Side-chain replacements in a minibinder against a CENP-V/GFA domain protein

The starting design is a 90-residue helical minibinder that lays one helix and both of its tails against a CENP-V/GFA domain-containing protein from Sphingomonadales.

Target sequence: MSDTPEQITGHCLCGAVTVTATPAKPHLEACHCEMCRRWCGSAYLAVQSDTAPQFTGEEHITRFKSSNWAERGFCSKCGSNLFYCFTPTGSYSFLAGLFDDLGDRVLAEEIFVDEQPDYYAFVQETTRKTGPELIAEAKEAGFTFD

Starting design: GHHHHFVVSDENVAKVFALMDRVRADPKNLEAVIKELIQIMKATPEDSDDYDFMVVIAIHLIKKWIAYLKEHGGDKYEEAKKKLPKVLEQ

Predicted complex (target, then binder):
Amino acid sequence: MSDTPEQITGHCLCGAVTVTATPAKPHLEACHCEMCRRWCGSAYLAVQSDTAPQFTGEEHITRFKSSNWAERGFCSKCGSNLFYCFTPTGSYSFLAGLFDDLGDRVLAEEIFVDEQPDYYAFVQETTRKTGPELIAEAKEAGFTFD
Amino acid sequence: GHHHHFVVSDENVAKVFALMDRVRADPKNLEAVIKELIQIMKATPEDSDDYDFMVVIAIHLIKKWIAYLKEHGGDKYEEAKKKLPKVLEQ
Repeated sequence: MSDTPEQITGHCLCGAVTVTATPAKPHLEACHCEMCRRWCGSAYLAVQSDTAPQFTGEEHITRFKSSNWAERGFCSKCGSNLFYCFTPTGSYSFLAGLFDDLGDRVLAEEIFVDEQPDYYAFVQETTRKTGPELIAEAKEAGFTFD
Repeated sequence: GHHHHFVVSDENVAKVFALMDRVRADPKNLEAVIKELIQIMKATPEDSDDYDFMVVIAIHLIKKWIAYLKEHGGDKYEEAKKKLPKVLEQ
């Protein structure tokens, strides 16, 4: 049985882009928001990473600036979607399918479930949060500074 | 994990990036930057995307500040842990 690795390595469909990243969590998450579904064609099944990744073939990464603070990256040679990046923090959410070995990681968290359409569901038991619930939790955690 | 789109004013995006640049220049600025961000948030409607965007930034900075204090801060680290147990658990 493979242990959960400290670093994971993956690649786009054609192999022109590789990525090595350190997962921030011991599990996978799925985002059901409309932007993620439109971009991925499905729920965004993700590995979170809060530290700088290492890429090869960066010249083949096109970064689409969806706002002044967010980018979505894809391979210009094969079209493989690679990541969402929250640019103020340098936090990456990588598509889980890029990686060769995720160890023991399984889907355990689903976010923006209030935007999940009726035509699919995952069978795993997960922690499920709406967009507003995620923000409320962050607000509750963050505001003891005065 | 934030894939949600925000509709954030250009002014507040610029303020956040300026604060982040100060942290990148010297992590000793973390406490001052966090305090400044919180003052901006107090002047921002709590039901706005601008506020929610800044909440995400604040959580990131607080986590970095606690990590910095763990390495360098002694007494301040223990005080910070007591204030923000949910941040430390995530």

All structures and binding effects here are model predictions, and experiments might show something different.

In the binder's N-terminal tail, His3 sits in a pocket formed by target Cys31, Cys36, Tyr44, Tyr84 and Ser93. Helix 1 runs past target Asn68 and Pro88. Helix 3 sets Phe53 against target Trp69, Phe86 and Pro88, and turns Asp52 and Val55 toward the target helix bearing Lys139. Helix 2 and the C-terminal loop gather around target Phe145. Each step is compared with the parent, meaning the best design up to that point.

The first step is F53Y, and predicted affinity falls sharply. In the parent, this helix 3 ring lies against target Trp69, Phe86 and Pro88. The variant cannot be placed reliably on the target, so there are no new contacts to read. Probably this largely nonpolar patch cannot accommodate the added hydroxyl or give it a hydrogen-bond partner. Phe53 stays.

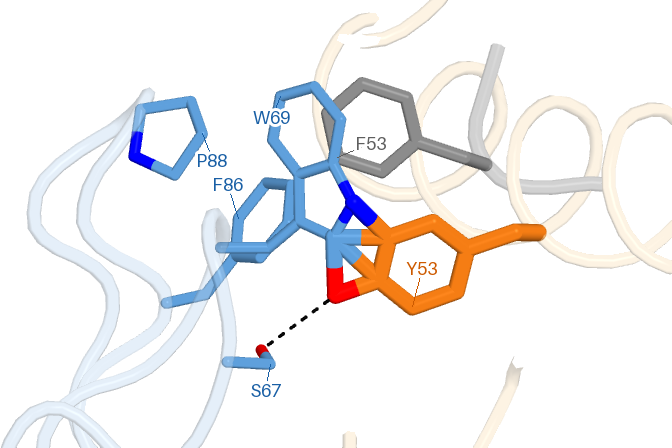
F53Y beside target Trp69, Phe86 and Pro88, with the old side chain gray, the new one orange and target residues blue. In every panel, a dashed line is a polar contact in that particular model; the discussion ignores those that don't recur across predictions.

L84Y, in the C-terminal loop, ranks far higher. Leucine and tyrosine both rest against target Phe145, while binder Ile34 loses its contact with that ring. An aromatic partner may suit the phenylalanine better, although the contacts alone hardly explain so large a gain. This variant becomes the parent.

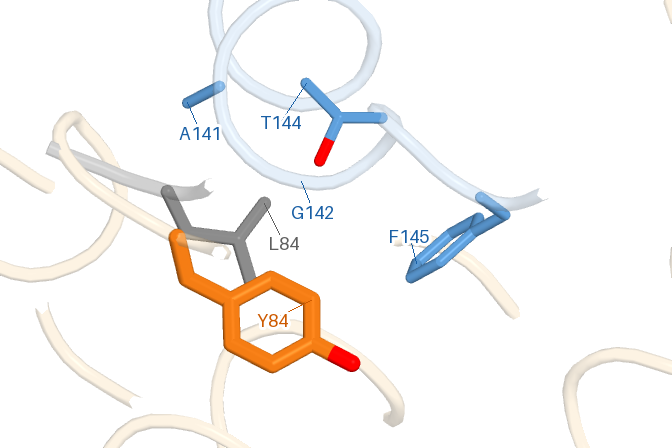
L84Y with target Ala141, Gly142, Thr144 and Phe145.

With H4I+V8M+V87W, predicted affinity drops steeply. All three are loop positions that only graze the target in the parent: His4 at Trp69, Tyr84 and Phe112, Val8 at Trp69, and Val87 at Ala141. No dependable arrangement of the complex emerges, so the damage cannot be assigned to any one replacement, and none is kept.

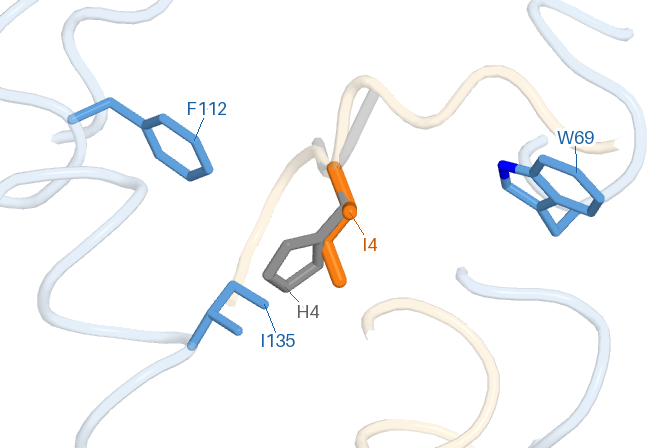
H4I near target Trp69, Phe112 and Ile135.

H4R+D10L ranks far lower than the parent. Arg4 merely brushes target Trp69 and Tyr84, much as histidine does. On helix 1, Leu10 cannot make the aspartate's hydrogen bond to target Asn68 and finds no lasting contact instead. Either replacement could be responsible, and a salt bridge gained between binder Lys42 and target Asp146 does not rescue the pair.

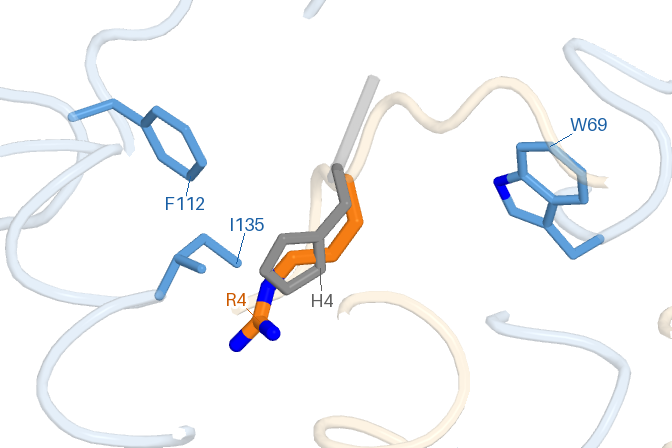
H4R with target Trp69, Phe112 and Ile135.

D10Y on its own lowers predicted affinity greatly. Tyrosine, like leucine, gives up the hydrogen bond to target Asn68 without settling anywhere else. Binder Phe17 also leaves target Thr87, and binder Tyr51 leaves target Lys139. The short carboxylate seems better matched to the asparagine amide than a bulkier, less polar group, and Asp10 is retained.

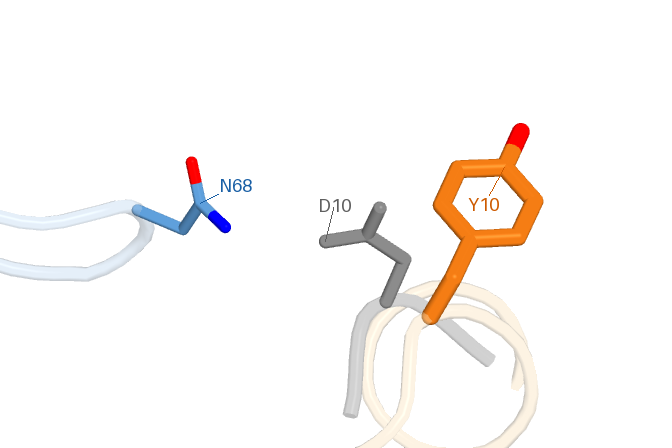
D10Y and target Asn68.

Further along helix 1, M20V ranks lower. Methionine spans target Pro88 and Thr89, whereas valine reaches only the proline. Binder Asp10, Phe17 and Phe53 also lose contacts, which suggests that the long, flexible side chain helps seat its neighbours. The parent keeps Met20.

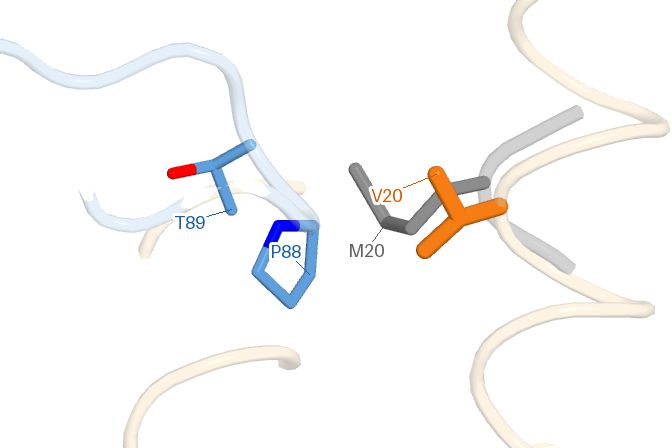
M20V beside target Pro88 and Thr89.

Predicted affinity falls with F6Y+V55M+Q90H. Tyr6 keeps the phenylalanine's contact with target Trp69 but loses Ile135. Met55 meets target Ala138 and Lys139 as valine does, though binder Tyr51 comes away from that lysine, and binder residue 90 moves from target Ala141 to Glu137. Packing along the target helix may be poorer, but the three effects cannot be separated.

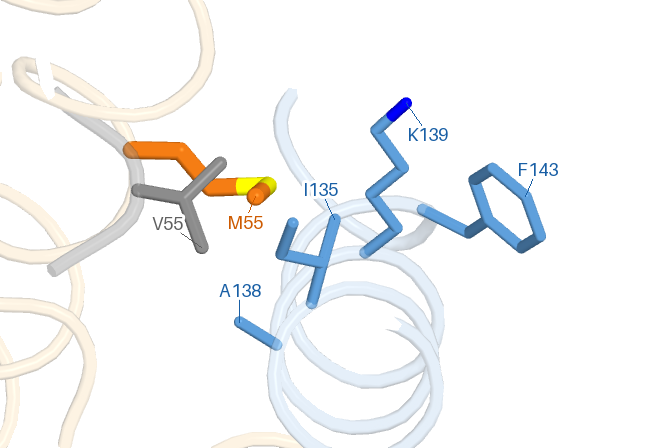
V55M among target Ile135, Ala138, Lys139 and Phe143.

For I38L+A58H+I59V, predicted affinity rises. On helix 2, Leu38 gives up the isoleucine's contact with target Phe145. On helix 3, His58 meets target Gly142 where alanine met Phe143, and Val59 settles onto target Ala138, which isoleucine only skimmed. The backbone hydrogen bond from binder Glu46 to target Lys139 is lost. Helix 3 may now fit the target helix more closely, but the credit belongs to the set, and all three are carried forward.

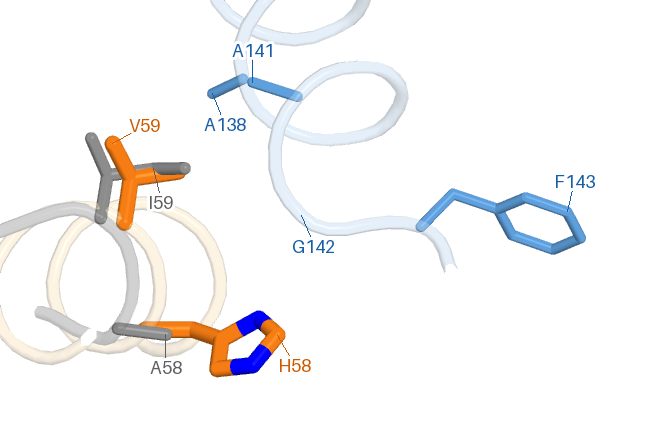
I59V and A58H with target Ala138, Ala141, Gly142 and Phe143.

H2G+V13M leaves predicted affinity essentially unchanged. Gly2 loses the backbone hydrogen bond that His2 makes to target Tyr84, while Met13 on helix 1 extends the valine's contact with target Asn68 to include Trp69. Binder Phe6 also gains a backbone hydrogen bond to that tryptophan. Gains and losses may cancel, and the parent stands.

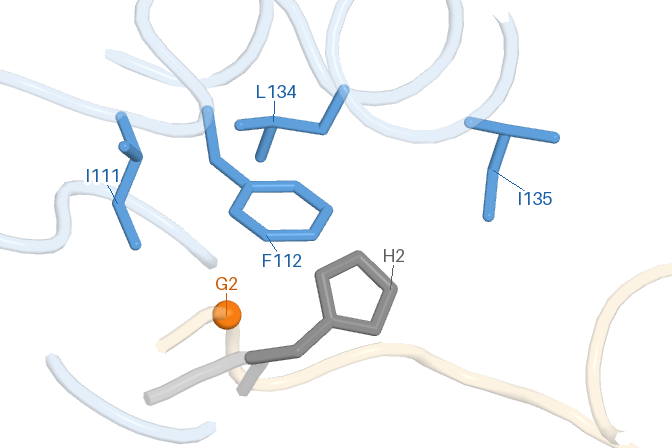
H2G near target Ile111, Phe112, Leu134 and Ile135.

V8L+V55W ranks much lower. Leu8 lies against target Trp69 just as valine does. Trp55 keeps target Lys139 but trades Ala138 for Gly142, and binder Tyr84 loses its own contact with that glycine. The indole is plausibly too large for the space between the helices, though Leu8 may share the blame.

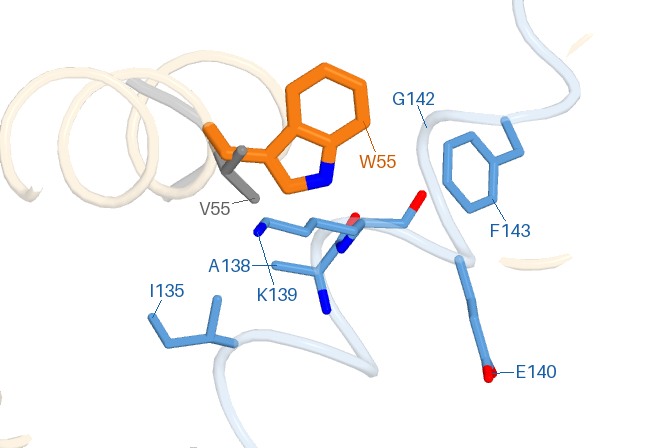
V55W against the target stretch from Ile135 to Phe143.

G1T+K86Y lowers predicted affinity. The binder's first residue makes only glancing contacts in either form. In the C-terminal loop, Lys86 lies along target Glu140 and Ala141 and forms a salt bridge with the glutamate, whereas Tyr86 moves to target Phe143. Binder Tyr84 and Gln90 lose contacts too, so the charge pair may help position this loop. Neither replacement is kept.

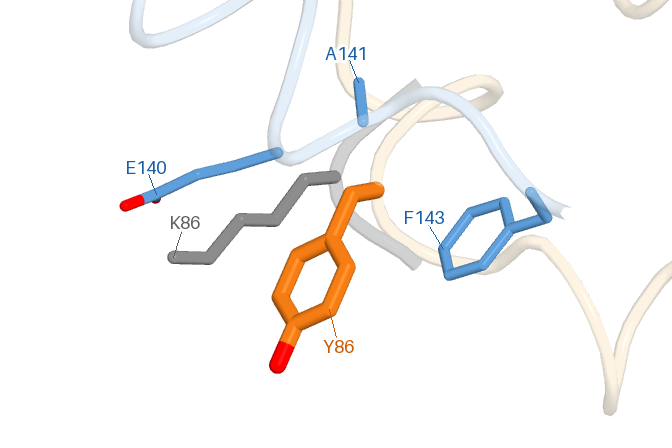
K86Y with target Glu140, Ala141 and Phe143.

The helix 1 pair V13E+F17Y ranks lower. Where valine simply touches target Asn68, Glu13 hydrogen-bonds to it and reaches Trp69. Tyr17 stays on target Pro88, as phenylalanine does, and adds hydrogen bonds to Thr87 and the Asn68 backbone. Binder Asp10, however, loses its bond to that asparagine. Polar groups must shed water to enter an interface, and these new bonds may not repay the cost.

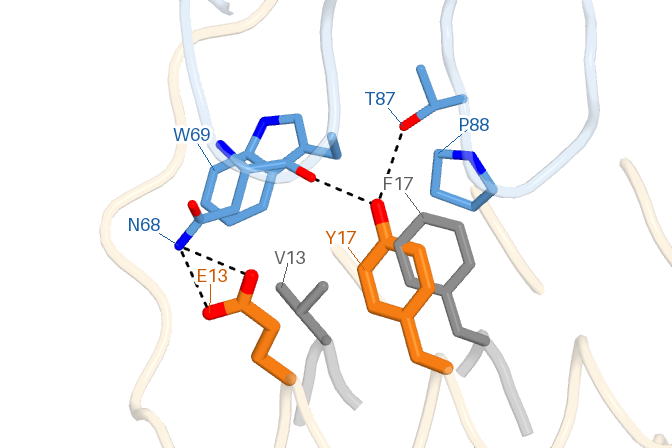
F17Y and V13E beside target Asn68, Trp69, Thr87 and Pro88.

V55H brings a large fall in predicted affinity. Histidine stays on target Lys139 and hydrogen-bonds to its backbone, but loses the valine's contact with Ala138. Binder Val59 also leaves that alanine, and binder His58 and Tyr84 leave target Gly142. Taken with the methionine and tryptophan variants, this single replacement suggests that a side chain larger than valine disturbs the fit between the helices.

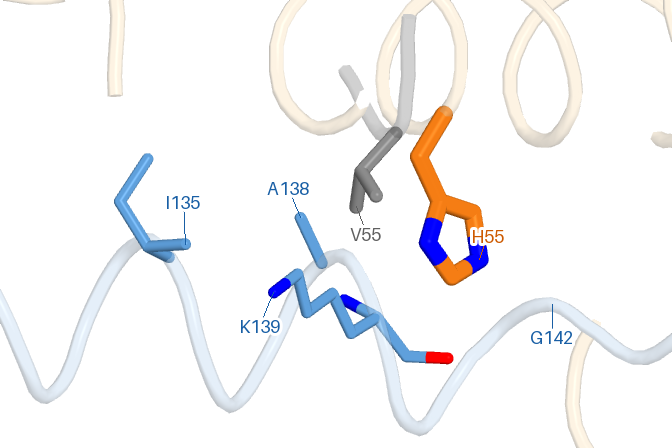
V55H with target Ile135, Ala138, Lys139 and Gly142.

F6Y+F17W ranks far below the parent. Tyr6 again holds target Trp69 and loses Ile135, while Trp17 covers target Thr87 and Pro88 as phenylalanine does. The larger ring may fit awkwardly, but such modest contact changes do not account for the size of the drop.

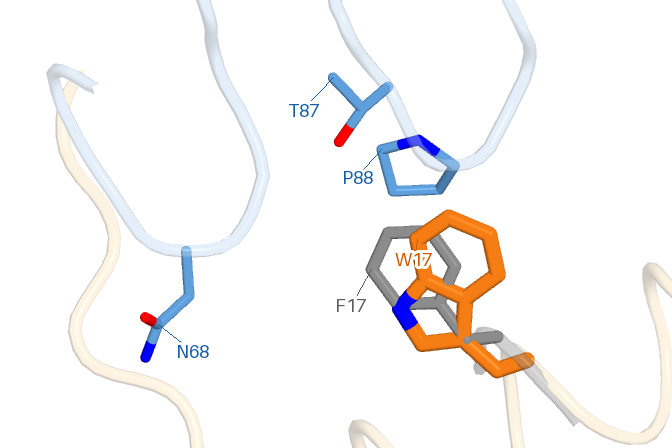
F17W near target Asn68, Thr87 and Pro88.

With F6Y+K86R, predicted affinity falls. Arg86 preserves the lysine's contacts with target Glu140 and Ala141, salt bridge included. Tyr6 once more lacks the contact with target Ile135, and binder Val8 and Val13 come off target Trp69 and Asn68, respectively. That points toward the tyrosine, although this pair does not isolate it.

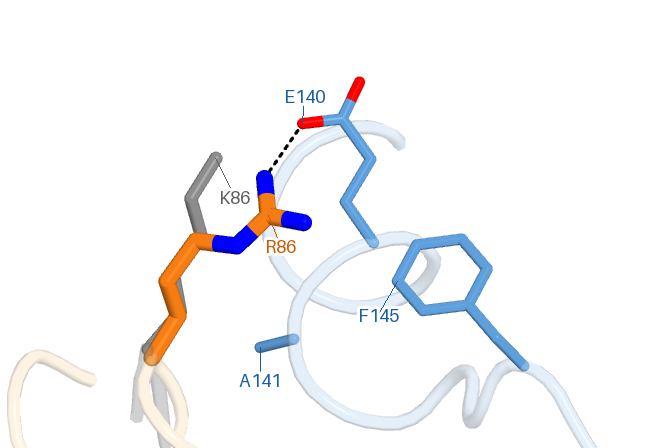
K86R beside target Glu140, Ala141 and Phe145.

F6W+V13L+H60L ranks about level with the parent. Trp6 retains target Trp69 but not Ile135, and Leu13 touches target Asn68 as valine does. On helix 3, Leu60 adds target Phe86 to the histidine's contact with Thr89. Binder Lys63 gains a salt bridge to target Asp50, while binder Asp10 loses its hydrogen bond and Phe17 and Met20 lose some packing. Those helix 1 contacts can apparently be traded for others, but with no net gain the set is left behind.

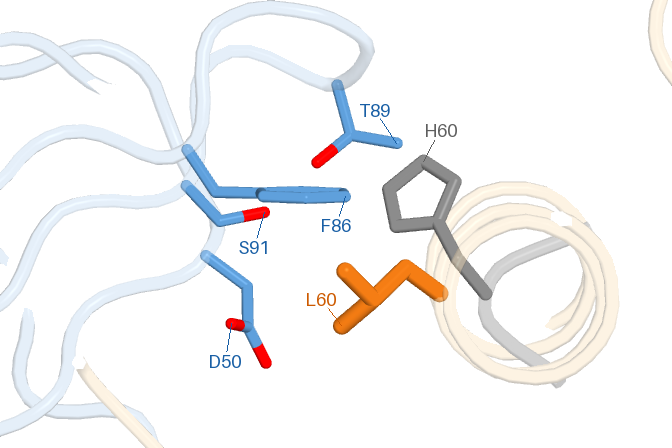
H60L among target Asp50, Phe86, Thr89 and Ser91.

Predicted affinity goes down with F6N+Q90W. Asn6 stays beside target Trp69 without reaching Ile135. Trp90 exchanges the glutamine's contact with target Ala141 for Leu134, Glu137 and Ala138, and hydrogen-bonds to target Lys25 and Leu134. Binder Lys86 meanwhile loses its packing against target Glu140. The richer contacts at the C terminus may fail to offset the missing ring at position 6, or may carry a cost themselves.

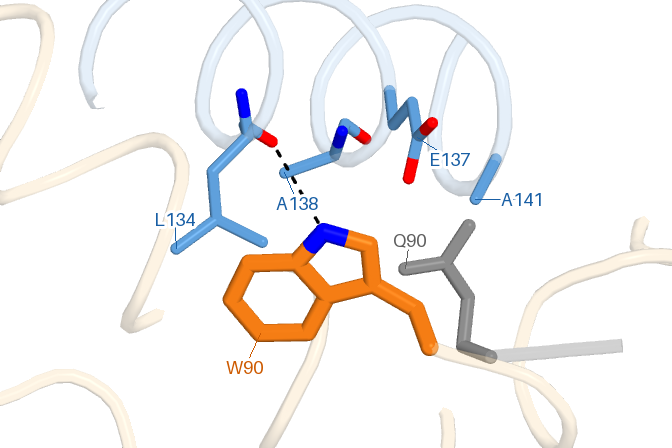
Q90W with target Leu134, Glu137, Ala138 and Ala141.

H3F+H4Y, in the N-terminal tail, ranks higher. Phe3 occupies the same pocket as histidine, among target Cys31, Cys36, Tyr44, Tyr84 and Ser93, without the hydrogen bond to the serine. Tyr4 lies firmly against target Trp69, Phe86 and Ile135, whereas His4 made only light contact, and binder Phe6 gains a backbone hydrogen bond to target Trp69. Burying more aromatic surface probably helps, though the share of each ring is unknown. Both are kept.

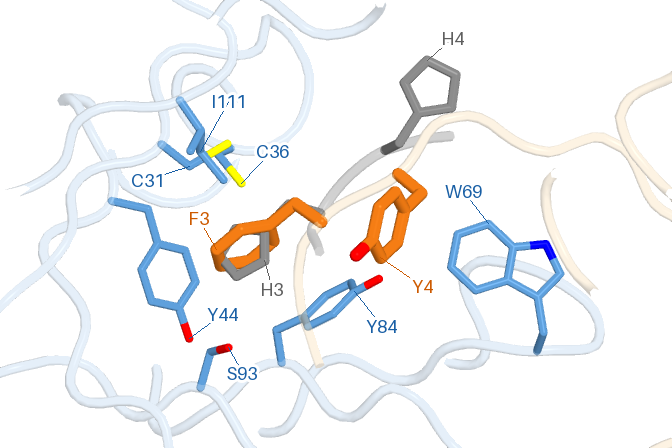
H3F and H4Y with target Cys31, Cys36, Tyr44, Trp69, Tyr84 and Ser93.

This variant is the best of the series. It carries H3F+H4Y+I38L+A58H+I59V+L84Y, ranks far higher than the start and has a confidently predicted interface.

Final design: GHFYHFVVSDENVAKVFALMDRVRADPKNLEAVIKELLQIMKATPEDSDDYDFMVVIHVHLIKKWIAYLKEHGGDKYEEAKKKYPKVLEQ

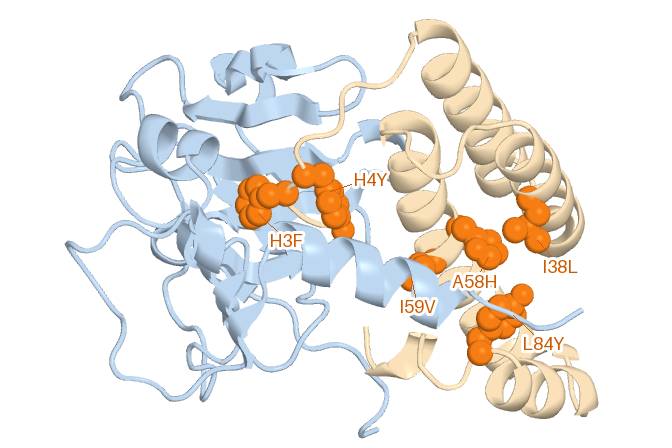
The whole final complex, with the target pale blue, the binder pale orange and side chains that differ from the start as orange spheres.

The predictions favor a binder that brings aromatic rings to the target pocket around Tyr44 and to the surface formed by target Trp69, Phe86, Pro88 and Ile135. On the binder, that means Phe3 and Tyr4 together, with phenylalanine at 6, 17 and 53. The case is clearest at 53, where an added hydroxyl alone is very costly, while 6 and 17 change only alongside other positions. Helix 1 does best with a short hydrogen-bonding aspartate at 10, facing target Asn68, and a long methionine at 20, across target Pro88 and Thr89.

Toward the target's C terminus, the predictions favor a compact valine at binder position 55, tyrosine at 84, the combination of Leu38, His58 and Val59, and probably a positive charge at 86 to pair with target Glu140. They argue against extra bulk at 55, a hydroxyl at 53, a shorter side chain at 20 and large nonpolar or aromatic groups at 10. They also discourage adding hydrogen bonds at the expense of contacts that already fit.